# Minibinder mutants against an HPt domain-containing protein

The target was an HPt domain-containing protein from the Terrabacteria group.

Target sequence: MDRSYLEGNGVDVNAGLELLGDMDMYNETMGDFLEEINEKLPKLVEYKNNNDMPNYAIIVHSIKSDSKYLGFTKLAELAYNHEMKSKANDTSYVNANYDELQKEIDRIIKIIKEYLG

Starting binder sequence: MLTKEELLKRIYRAARRNRFMIILRRILRRILRESKNLEEAIEKLKQVMRRFLAIFGDDDDDAEILFDAFDDIFDDIEDYYKNN

Predicted starting complex, target first:
């Protein structure tokens, strides 16, 4: 797949390239995101279910940072909001808004898998 | 101080630091390939630094990691041109 596929799905590839410098680096970072999210998601769900807001905040911070590298603008915004609310120990926000975050993560995972083929 | 939670925090912060360093070192290799002299390389590296800080710099831990990383990289690039 080419970058127009990513852009058609709301990925800001230009923002990613301005930071990462070339498509080889961008694609490698995509692969790293995919491998790491498989490990992060179970922990994120566990921390949400246990109301472990400090550790939840750590995971969404890393998702936010990785999303900024790759131009996943919507995921970065959702992760930022979850980070701020979890640092404030706002379990009500996190639980009420987790499904939206999960849906965006699932959407991004599908996009990456199709893009990298 | 050394709780399970604190250990996990350190592991995640170290992983984030390592990702910054890997990315920045690859960018440095590109700068060295494309630059004709130290002055051009330093200007390109300053532009990269400004871009990274604009994106990550409002988080205090990220900013600290990036400042340390760029200090190391500036030293590395000066050493490269001194020896080449």
């Amino acid at each position: 797949m080419d970058r127009s596929y990513l852009e058609g799905n709301g990925v800001d590839v230009n923002a990613g390239l301005e930071l990462l410098g070339d498509m080889d680096m961008y694609n490698e970072t995509m692969g790293d995101f995919l491998e790491e999210i498989n490990e992060k998601l179970p922990k994120l769900v566990e921390y949400k279910n246990n109301n472990d807001m400090p550790n939840y905040a750590i995971i969404v911070h890393s998702i936010k940072s990785d999303s900024k590298y790759l131009g996943f603008t919507k995921l970065a915004e959702l992760a930022y909001n979850h980070e701020m609310k979890s640092k404030a120990n706002d379990t009500s926000y996190v639980n009420a808004n987790y499904d939206e975050l999960q849906k965006e993560i699932d959407r991004i995972i599908k996009i990456i898998k199709e893009y990298l083929g | 101080m050394l709780t399970k939670e604190e250990l996990l925090k350190r592991i995640y912060r170290a992983a984030r630091r390592n990702r910054f360093m890997i990315i920045l070192r690859r960018i440095l290799r590109r700068i060295l390939r494309e630059s004709k002299n130290l002055e051009e390389a330093i200007e390109k590296l300053k532009q990269v630094m400004r871009r990274f800080l604009a994106i990550f710099g409002d988080d205090d831990d990220d900013a600290e990691i990036l400042f340390d990383a760029f200090d190391d990289i500036f030293d590395d690039i000066e050493d490269y041109y001194k020896n080449n």

All structures and outcomes described here were predicted by computation, and none was measured in an experiment.

## 1. F20H

The F20H mutant ranked lower than the starting design, which remained the running best. In binder helix 1, F20 had rested against target Y69. Histidine kept that contact and added a hydrogen bond, but the pose shifted, separating binder Y12 from target I58 and binder R16 from target H61. Those losses may have outweighed the new bond.

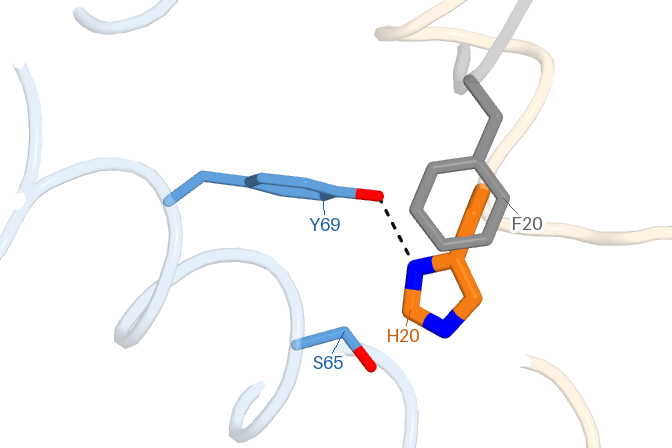
F20H near target S65 and Y69, with the old side chain in gray, the new one in orange and target residues in blue. These views use one predicted model apiece and draw its polar contacts as dashes; the text goes by what most predictions agree on, which may be fewer bonds.

## 2. Y12E

Y12E was predicted to improve binding greatly, and this mutant became the running best. Tyrosine and glutamate both lay against target I58 from helix 1, while binder F20 lost its contact with target Y69 in this model. The contacts did not explain the gain, although an acidic side chain may have suited this arginine-rich helix.

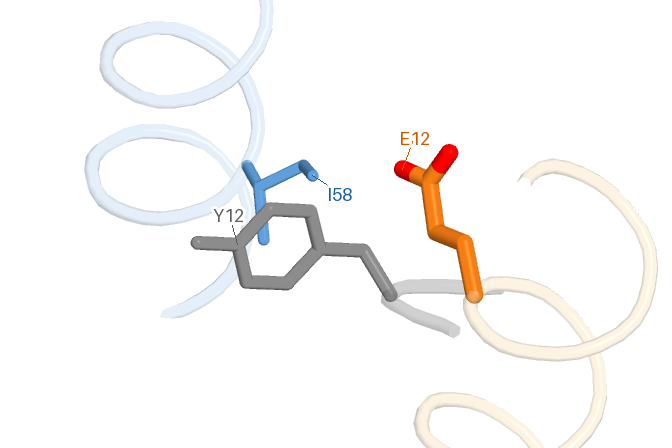
Y12E beside target I58, with the old binder overlaid on the new pose.

## 3. E12S

E12S underperformed the running best in silico and was dropped. Serine still touched target I58, as glutamate had. This suggested that reaching I58 was not enough, and that glutamate's charge or length mattered.

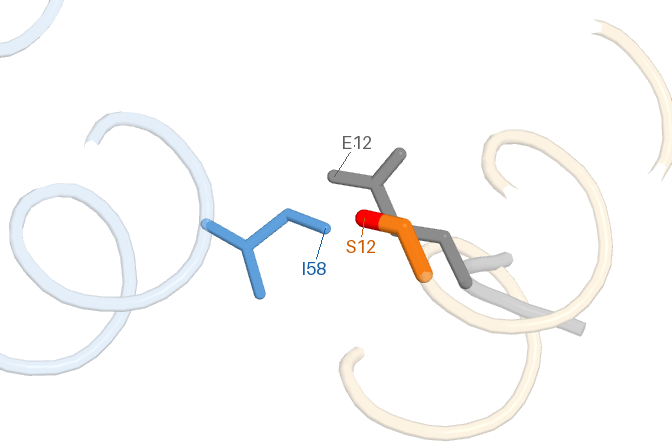
E12S beside target I58.

## 4. R30M

The R30M mutant was predicted to bind more weakly than the running best. Binder R30, in helix 1, had hydrogen-bonded to the backbone of target L20, whereas methionine only grazed target D22. A methionine side chain cannot donate such a bond, which may have accounted for the loss.

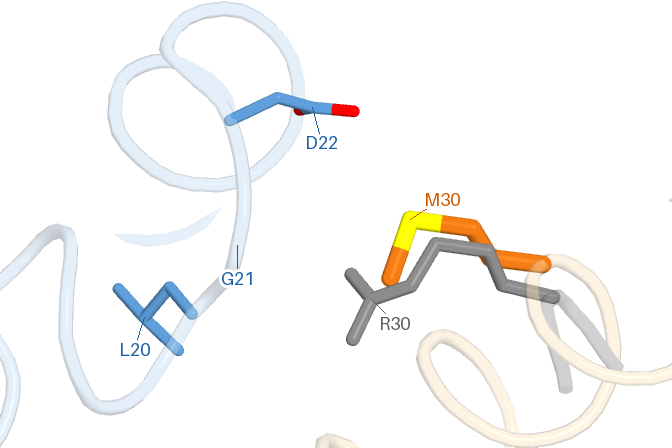
R30M with target L20, G21 and D22.

## 5. R19K

R19K ranked higher and joined Y12E in the running best. Lysine preserved the salt bridges from helix 1 to target E36 and D66, without arginine's close approach to the positively charged target K40. Reduced repulsion was a plausible reason for the gain, which came even though binder I23 lost contact with target L20.

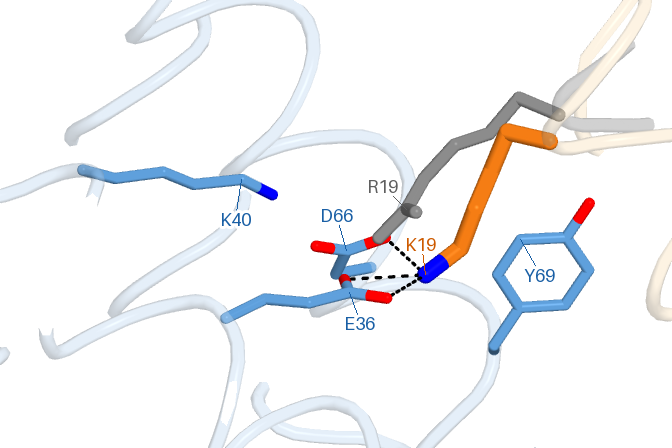
R19K among target E36, K40, D66 and Y69.

## 6. I23V/R26H/I55V

Together, I23V/R26H/I55V were predicted to impair binding severely, leaving the running best unchanged. Binder R26 had formed salt bridges with target E28 and D32; histidine replaced these with hydrogen bonds and no longer reached target M25. Binder V23 kept the contact with target Y69 and added T29, while position 55 in helix 2 traded target K68 for L19. Weaker charge pairing may have contributed, but this mutant could not separate the effects of its mutations.

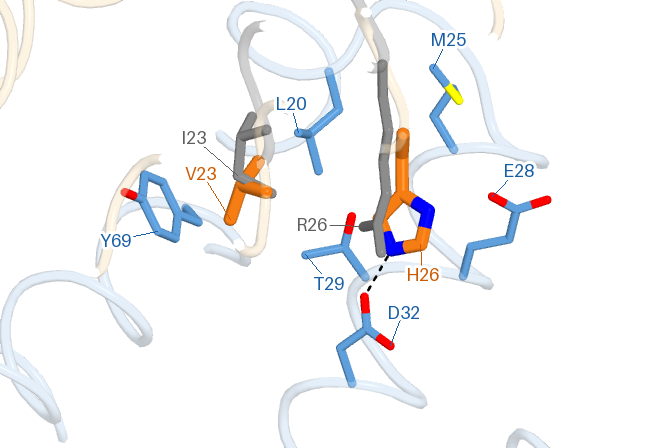
R26H and I23V with target L20, M25, E28, T29, D32 and Y69.

## 7. F20H

Made this time on the Y12E/R19K background, F20H ranked worse than the running best. Histidine again added a hydrogen bond to the contact that phenylalanine made with target Y69, and binder positions 12 and 16 again parted from target I58 and H61. The repetition suggested that a nonpolar ring here helped seat helix 1.

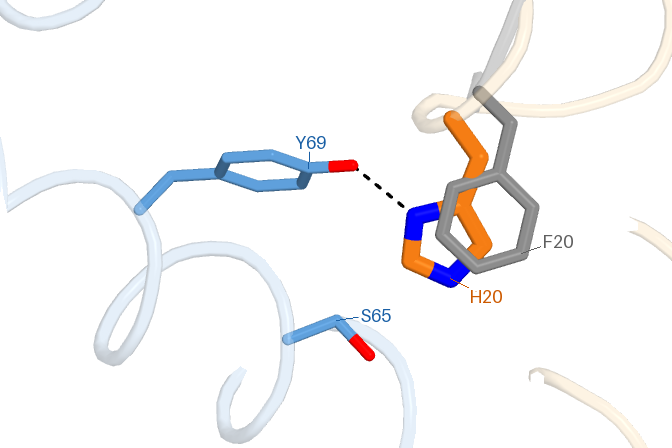
F20H next to target S65 and Y69.

## 8. T3S/I22K/I55V

The T3S/I22K/I55V mutant was predicted to bind more tightly, and all three mutations entered the running best. Binder I22, in helix 1, had had no lasting partner on the target, but lysine formed salt bridges with target D32 and E36. Binder V55 retained isoleucine's packing and backbone hydrogen bond with target K68 and also met target L19. Binder position 3, in a loop, made no stable contact before or after. The new charge pairs were a plausible source of the gain, though no mutation was tested alone.

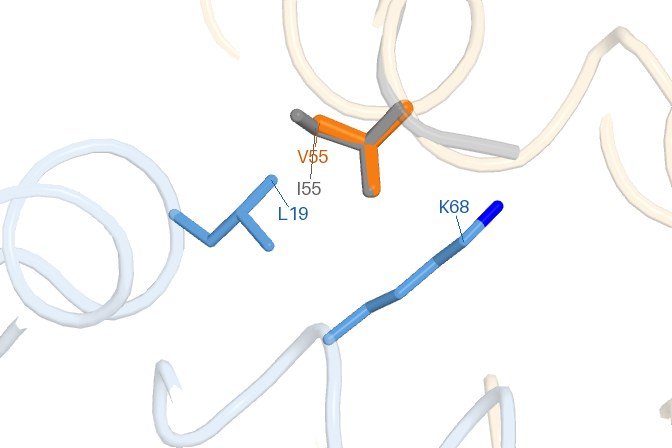
I55V with target L19 and K68.

## 9. I23V

On its own, I23V ranked far lower than the running best. Valine touched target Y69, as isoleucine had, but binder E12 and R16 lost their contacts with target I58 and H61. Binder K19 gained hydrogen bonds to target H61 and S65. Isoleucine's particular shape may have held helix 1 in a more favorable position.

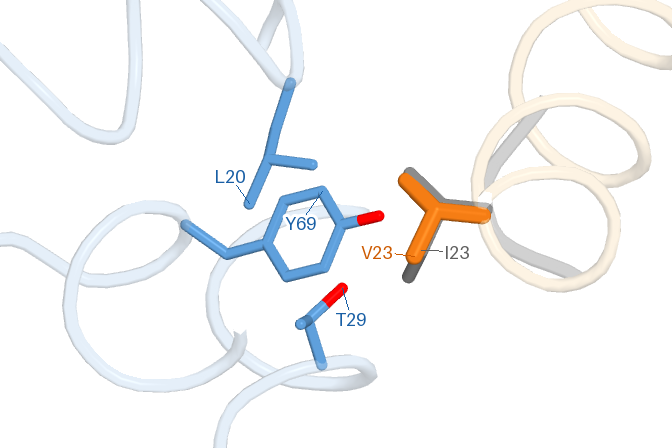
I23V among target L20, T29 and Y69.

## 10. E5K/I42R/D59T

E5K/I42R/D59T underperformed the running best in silico by a wide margin. Binder positions 5 and 42 had no persistent target contact in either design. In the binder loop, D59 had leaned on target H61 and paired with target K87, despite lying near the like-charged target E83. Threonine merely brushed target K64. The lost salt bridge was one possible cause; another was that arginine in place of the hydrophobic I42 disturbed the binder's fold.

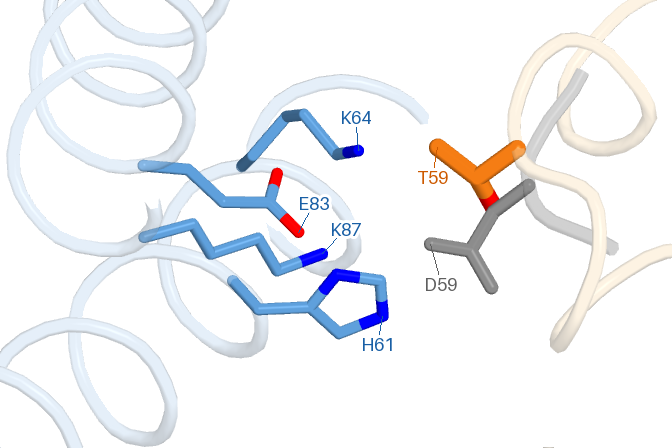
D59T with target H61, K64, E83 and K87.

## 11. R51L

R51L was predicted to impair binding and was not kept. Binder R51, in helix 2, had lain along target E18 and hydrogen-bonded to its backbone. Leucine touched target E18 and L19 but could not make that bond, and the added nonpolar contact apparently did not compensate.

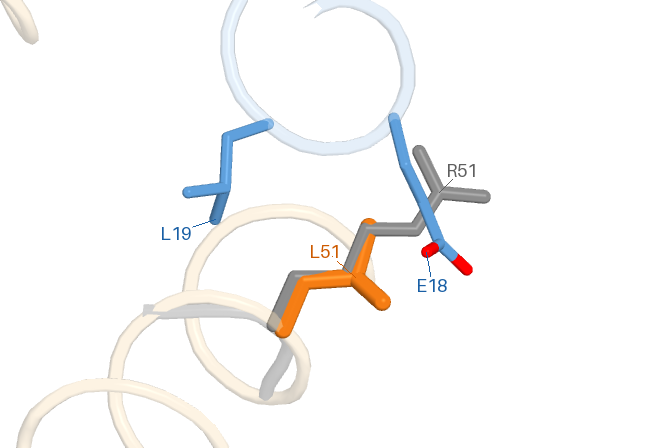
R51L beside target E18 and L19.

## 12. I27V

With I27V, the binder was predicted to bind much more weakly than the running best. Binder I27, in helix 1, had sat against target M25, whereas the shorter valine met target L20. The salt bridge between binder D58 and target K68 also disappeared. Isoleucine's extra reach may have been needed to fit this hydrophobic patch.

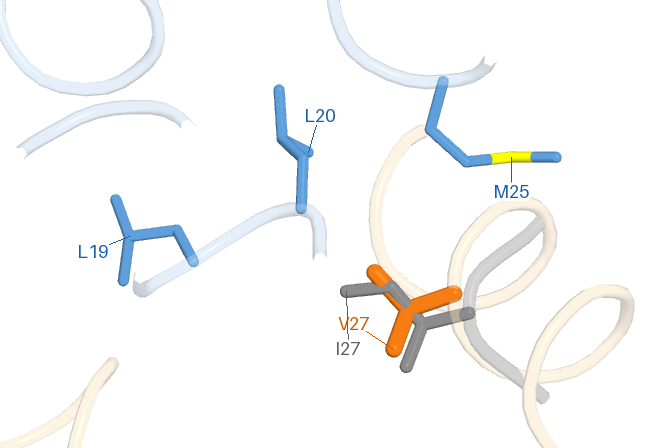
I27V with target L19, L20 and M25.

## 13. E5K

E5K ranked about level with the running best and was not carried forward. Neither glutamate nor lysine engaged the target from this helix 1 position. The large drop with E5K/I42R/D59T therefore probably came from I42R, D59T or both.

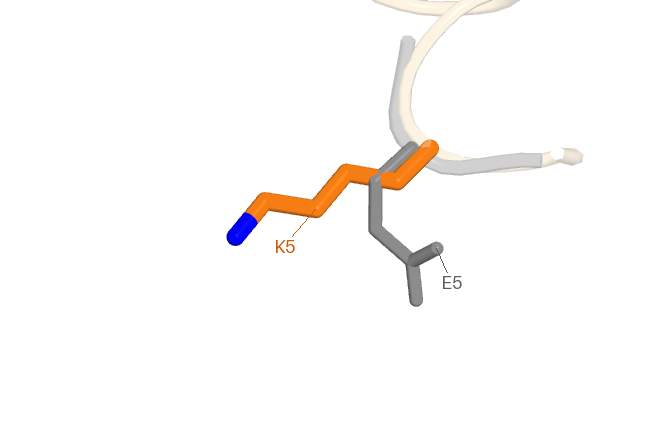
E5K, with no target residue near enough to be drawn.

## 14. R30L

The R30L mutant ranked worse than the running best, in which binder R30 rested against target G21. Leucine made no lasting contact with the target. Taken with R30M, this suggested that a long, positively charged side chain suited the target's G21–D22 loop better than a hydrophobic one.

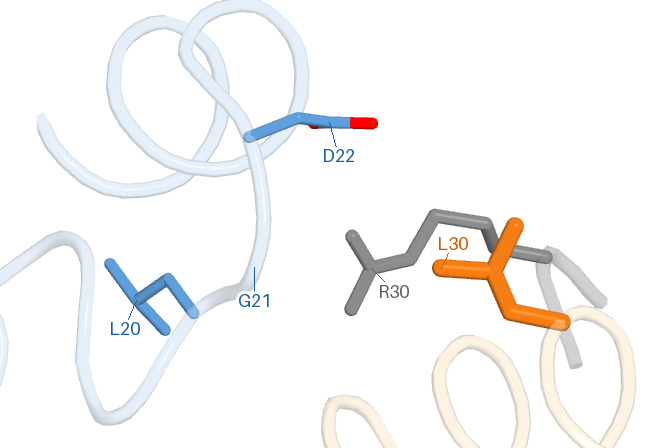
R30L near target L20, G21 and D22.

## 15. E12W

In silico, E12W underperformed the running best. Tryptophan kept the contact with target I58, and binder R16 no longer lay near the like-charged target K87, so the contacts offered no clear explanation. Glutamate had now ranked above tyrosine, serine and tryptophan, which pointed to its charge rather than its size.

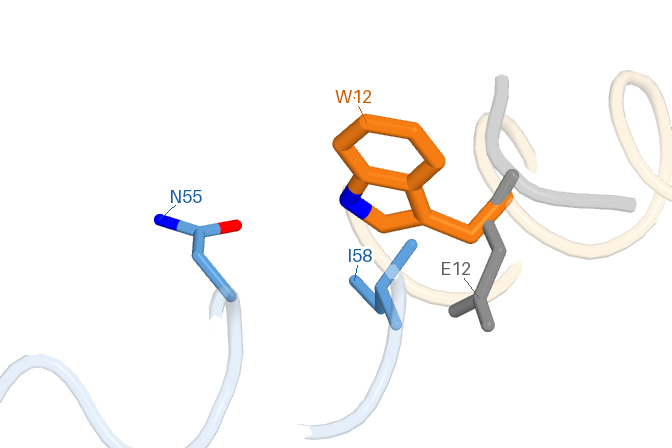
E12W with target N55 and I58.

## 16. R16S/F20Y/R51W

R16S/F20Y/R51W ranked far worse and was discarded. Binder S16 lost arginine's contact with target H61, and binder Y20 only skimmed target H61, S65 and Y69, where phenylalanine had lain against Y69. Binder W51 spread across target E18, L19, K68 and Y69 but gave up the hydrogen bond to the E18 backbone. Binder K19 also lost its salt bridges with target E36 and D66. The disruption was widespread and could not be assigned to any one mutation.

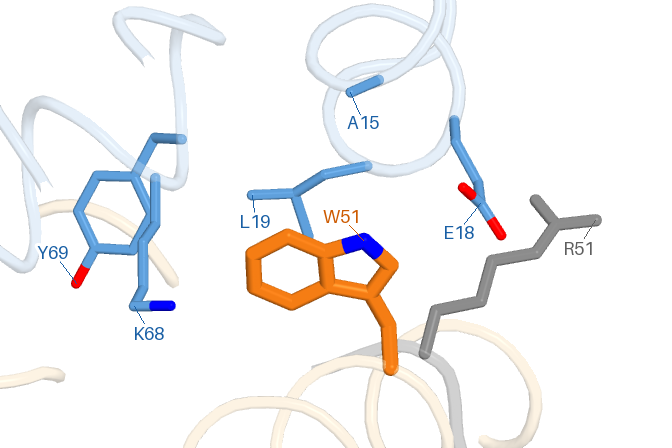
R51W among target A15, E18, L19, K68 and Y69.

## 17. I23M/R51P/F52L

The I23M/R51P/F52L mutant was predicted to bind far more weakly than the running best. Binder M23 kept target Y69 and added T29, and binder L52 retained phenylalanine's partners, target L19 and Y69. Binder P51 lost the hydrogen bond to target E18 and hardly reached the surface, while binder F56 came away from target L19. Proline may have distorted helix 2, although its effect was not isolated.

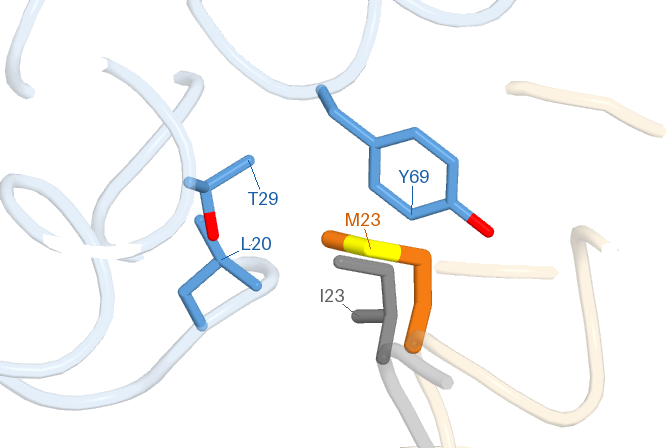
I23M with target L20, T29 and Y69.

## 18. K22Y

K22Y was predicted to impair binding sharply, so lysine stayed. The salt bridges from binder K22 to target D32 and E36 gave way to a glancing contact between tyrosine and D32. This supported the inference that the acidic patch favored a positive charge, and that I22K had contributed to the earlier gain.

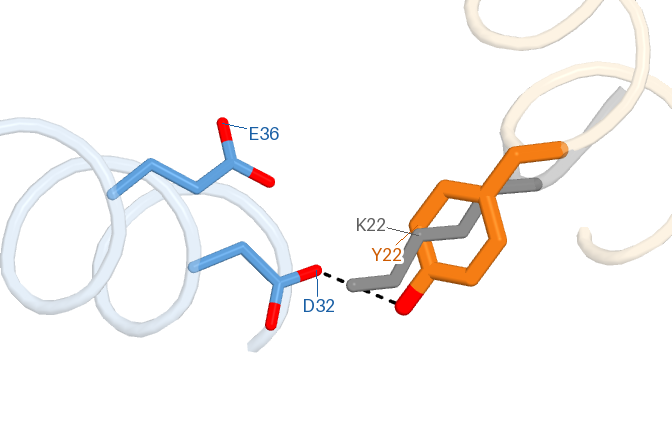
K22Y beside target D32 and E36.

## The final design

The overall best was the mutant from trial 8, which carried T3S/Y12E/R19K/I22K/I55V relative to the start. It ranked far higher than the starting design, and its interface was predicted with confidence.

Final binder sequence: MLSKEELLKRIERAARRNKFMKILRRILRRILRESKNLEEAIEKLKQVMRRFLAVFGDDDDDAEILFDAFDDIFDDIEDYYKNN

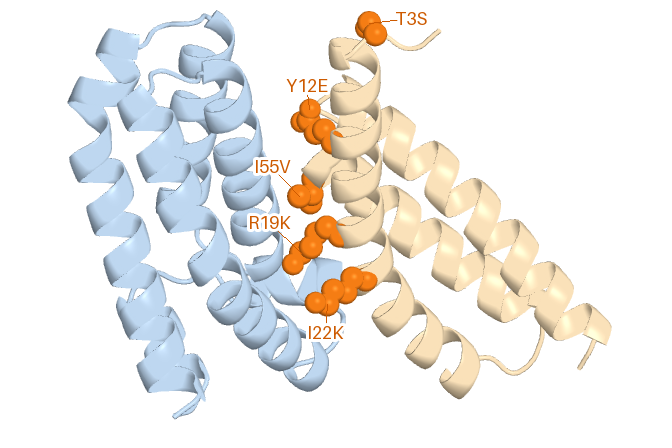
The whole final complex, with the target in pale blue, the binder in pale orange and the side chains that differ from the start as orange spheres.

## What this target wants from a binder

The predictions favored positive charges along binder helix 1, facing the target's acidic surface. Binder K19 paired with target E36 and D66, binder K22 with target D32 and E36, and binder R26 with target E28 and D32. Lysine was preferred to arginine at position 19, near target K40. Arginine did best at binder positions 30 and 51, beside target G21 and E18 respectively, and glutamate did best at position 12, against target I58.

They also favored closely fitted nonpolar side chains. Binder F20, I23, F52 and F56 gathered around target Y69; binder F52, V55 and F56 covered target L19; and binder I27 met target M25. Polar contacts completed the modelled interface, with binder D58, D59 and D62 engaging target K68, K87 and H61 respectively, though none of these aspartates was tested alone.

The changes most clearly disfavored were shortening binder I23 or I27 to valine and replacing K22 with tyrosine. The predictions also argued against histidine at binder position 20, uncharged residues at 12 and hydrophobic replacements for R30 or R51.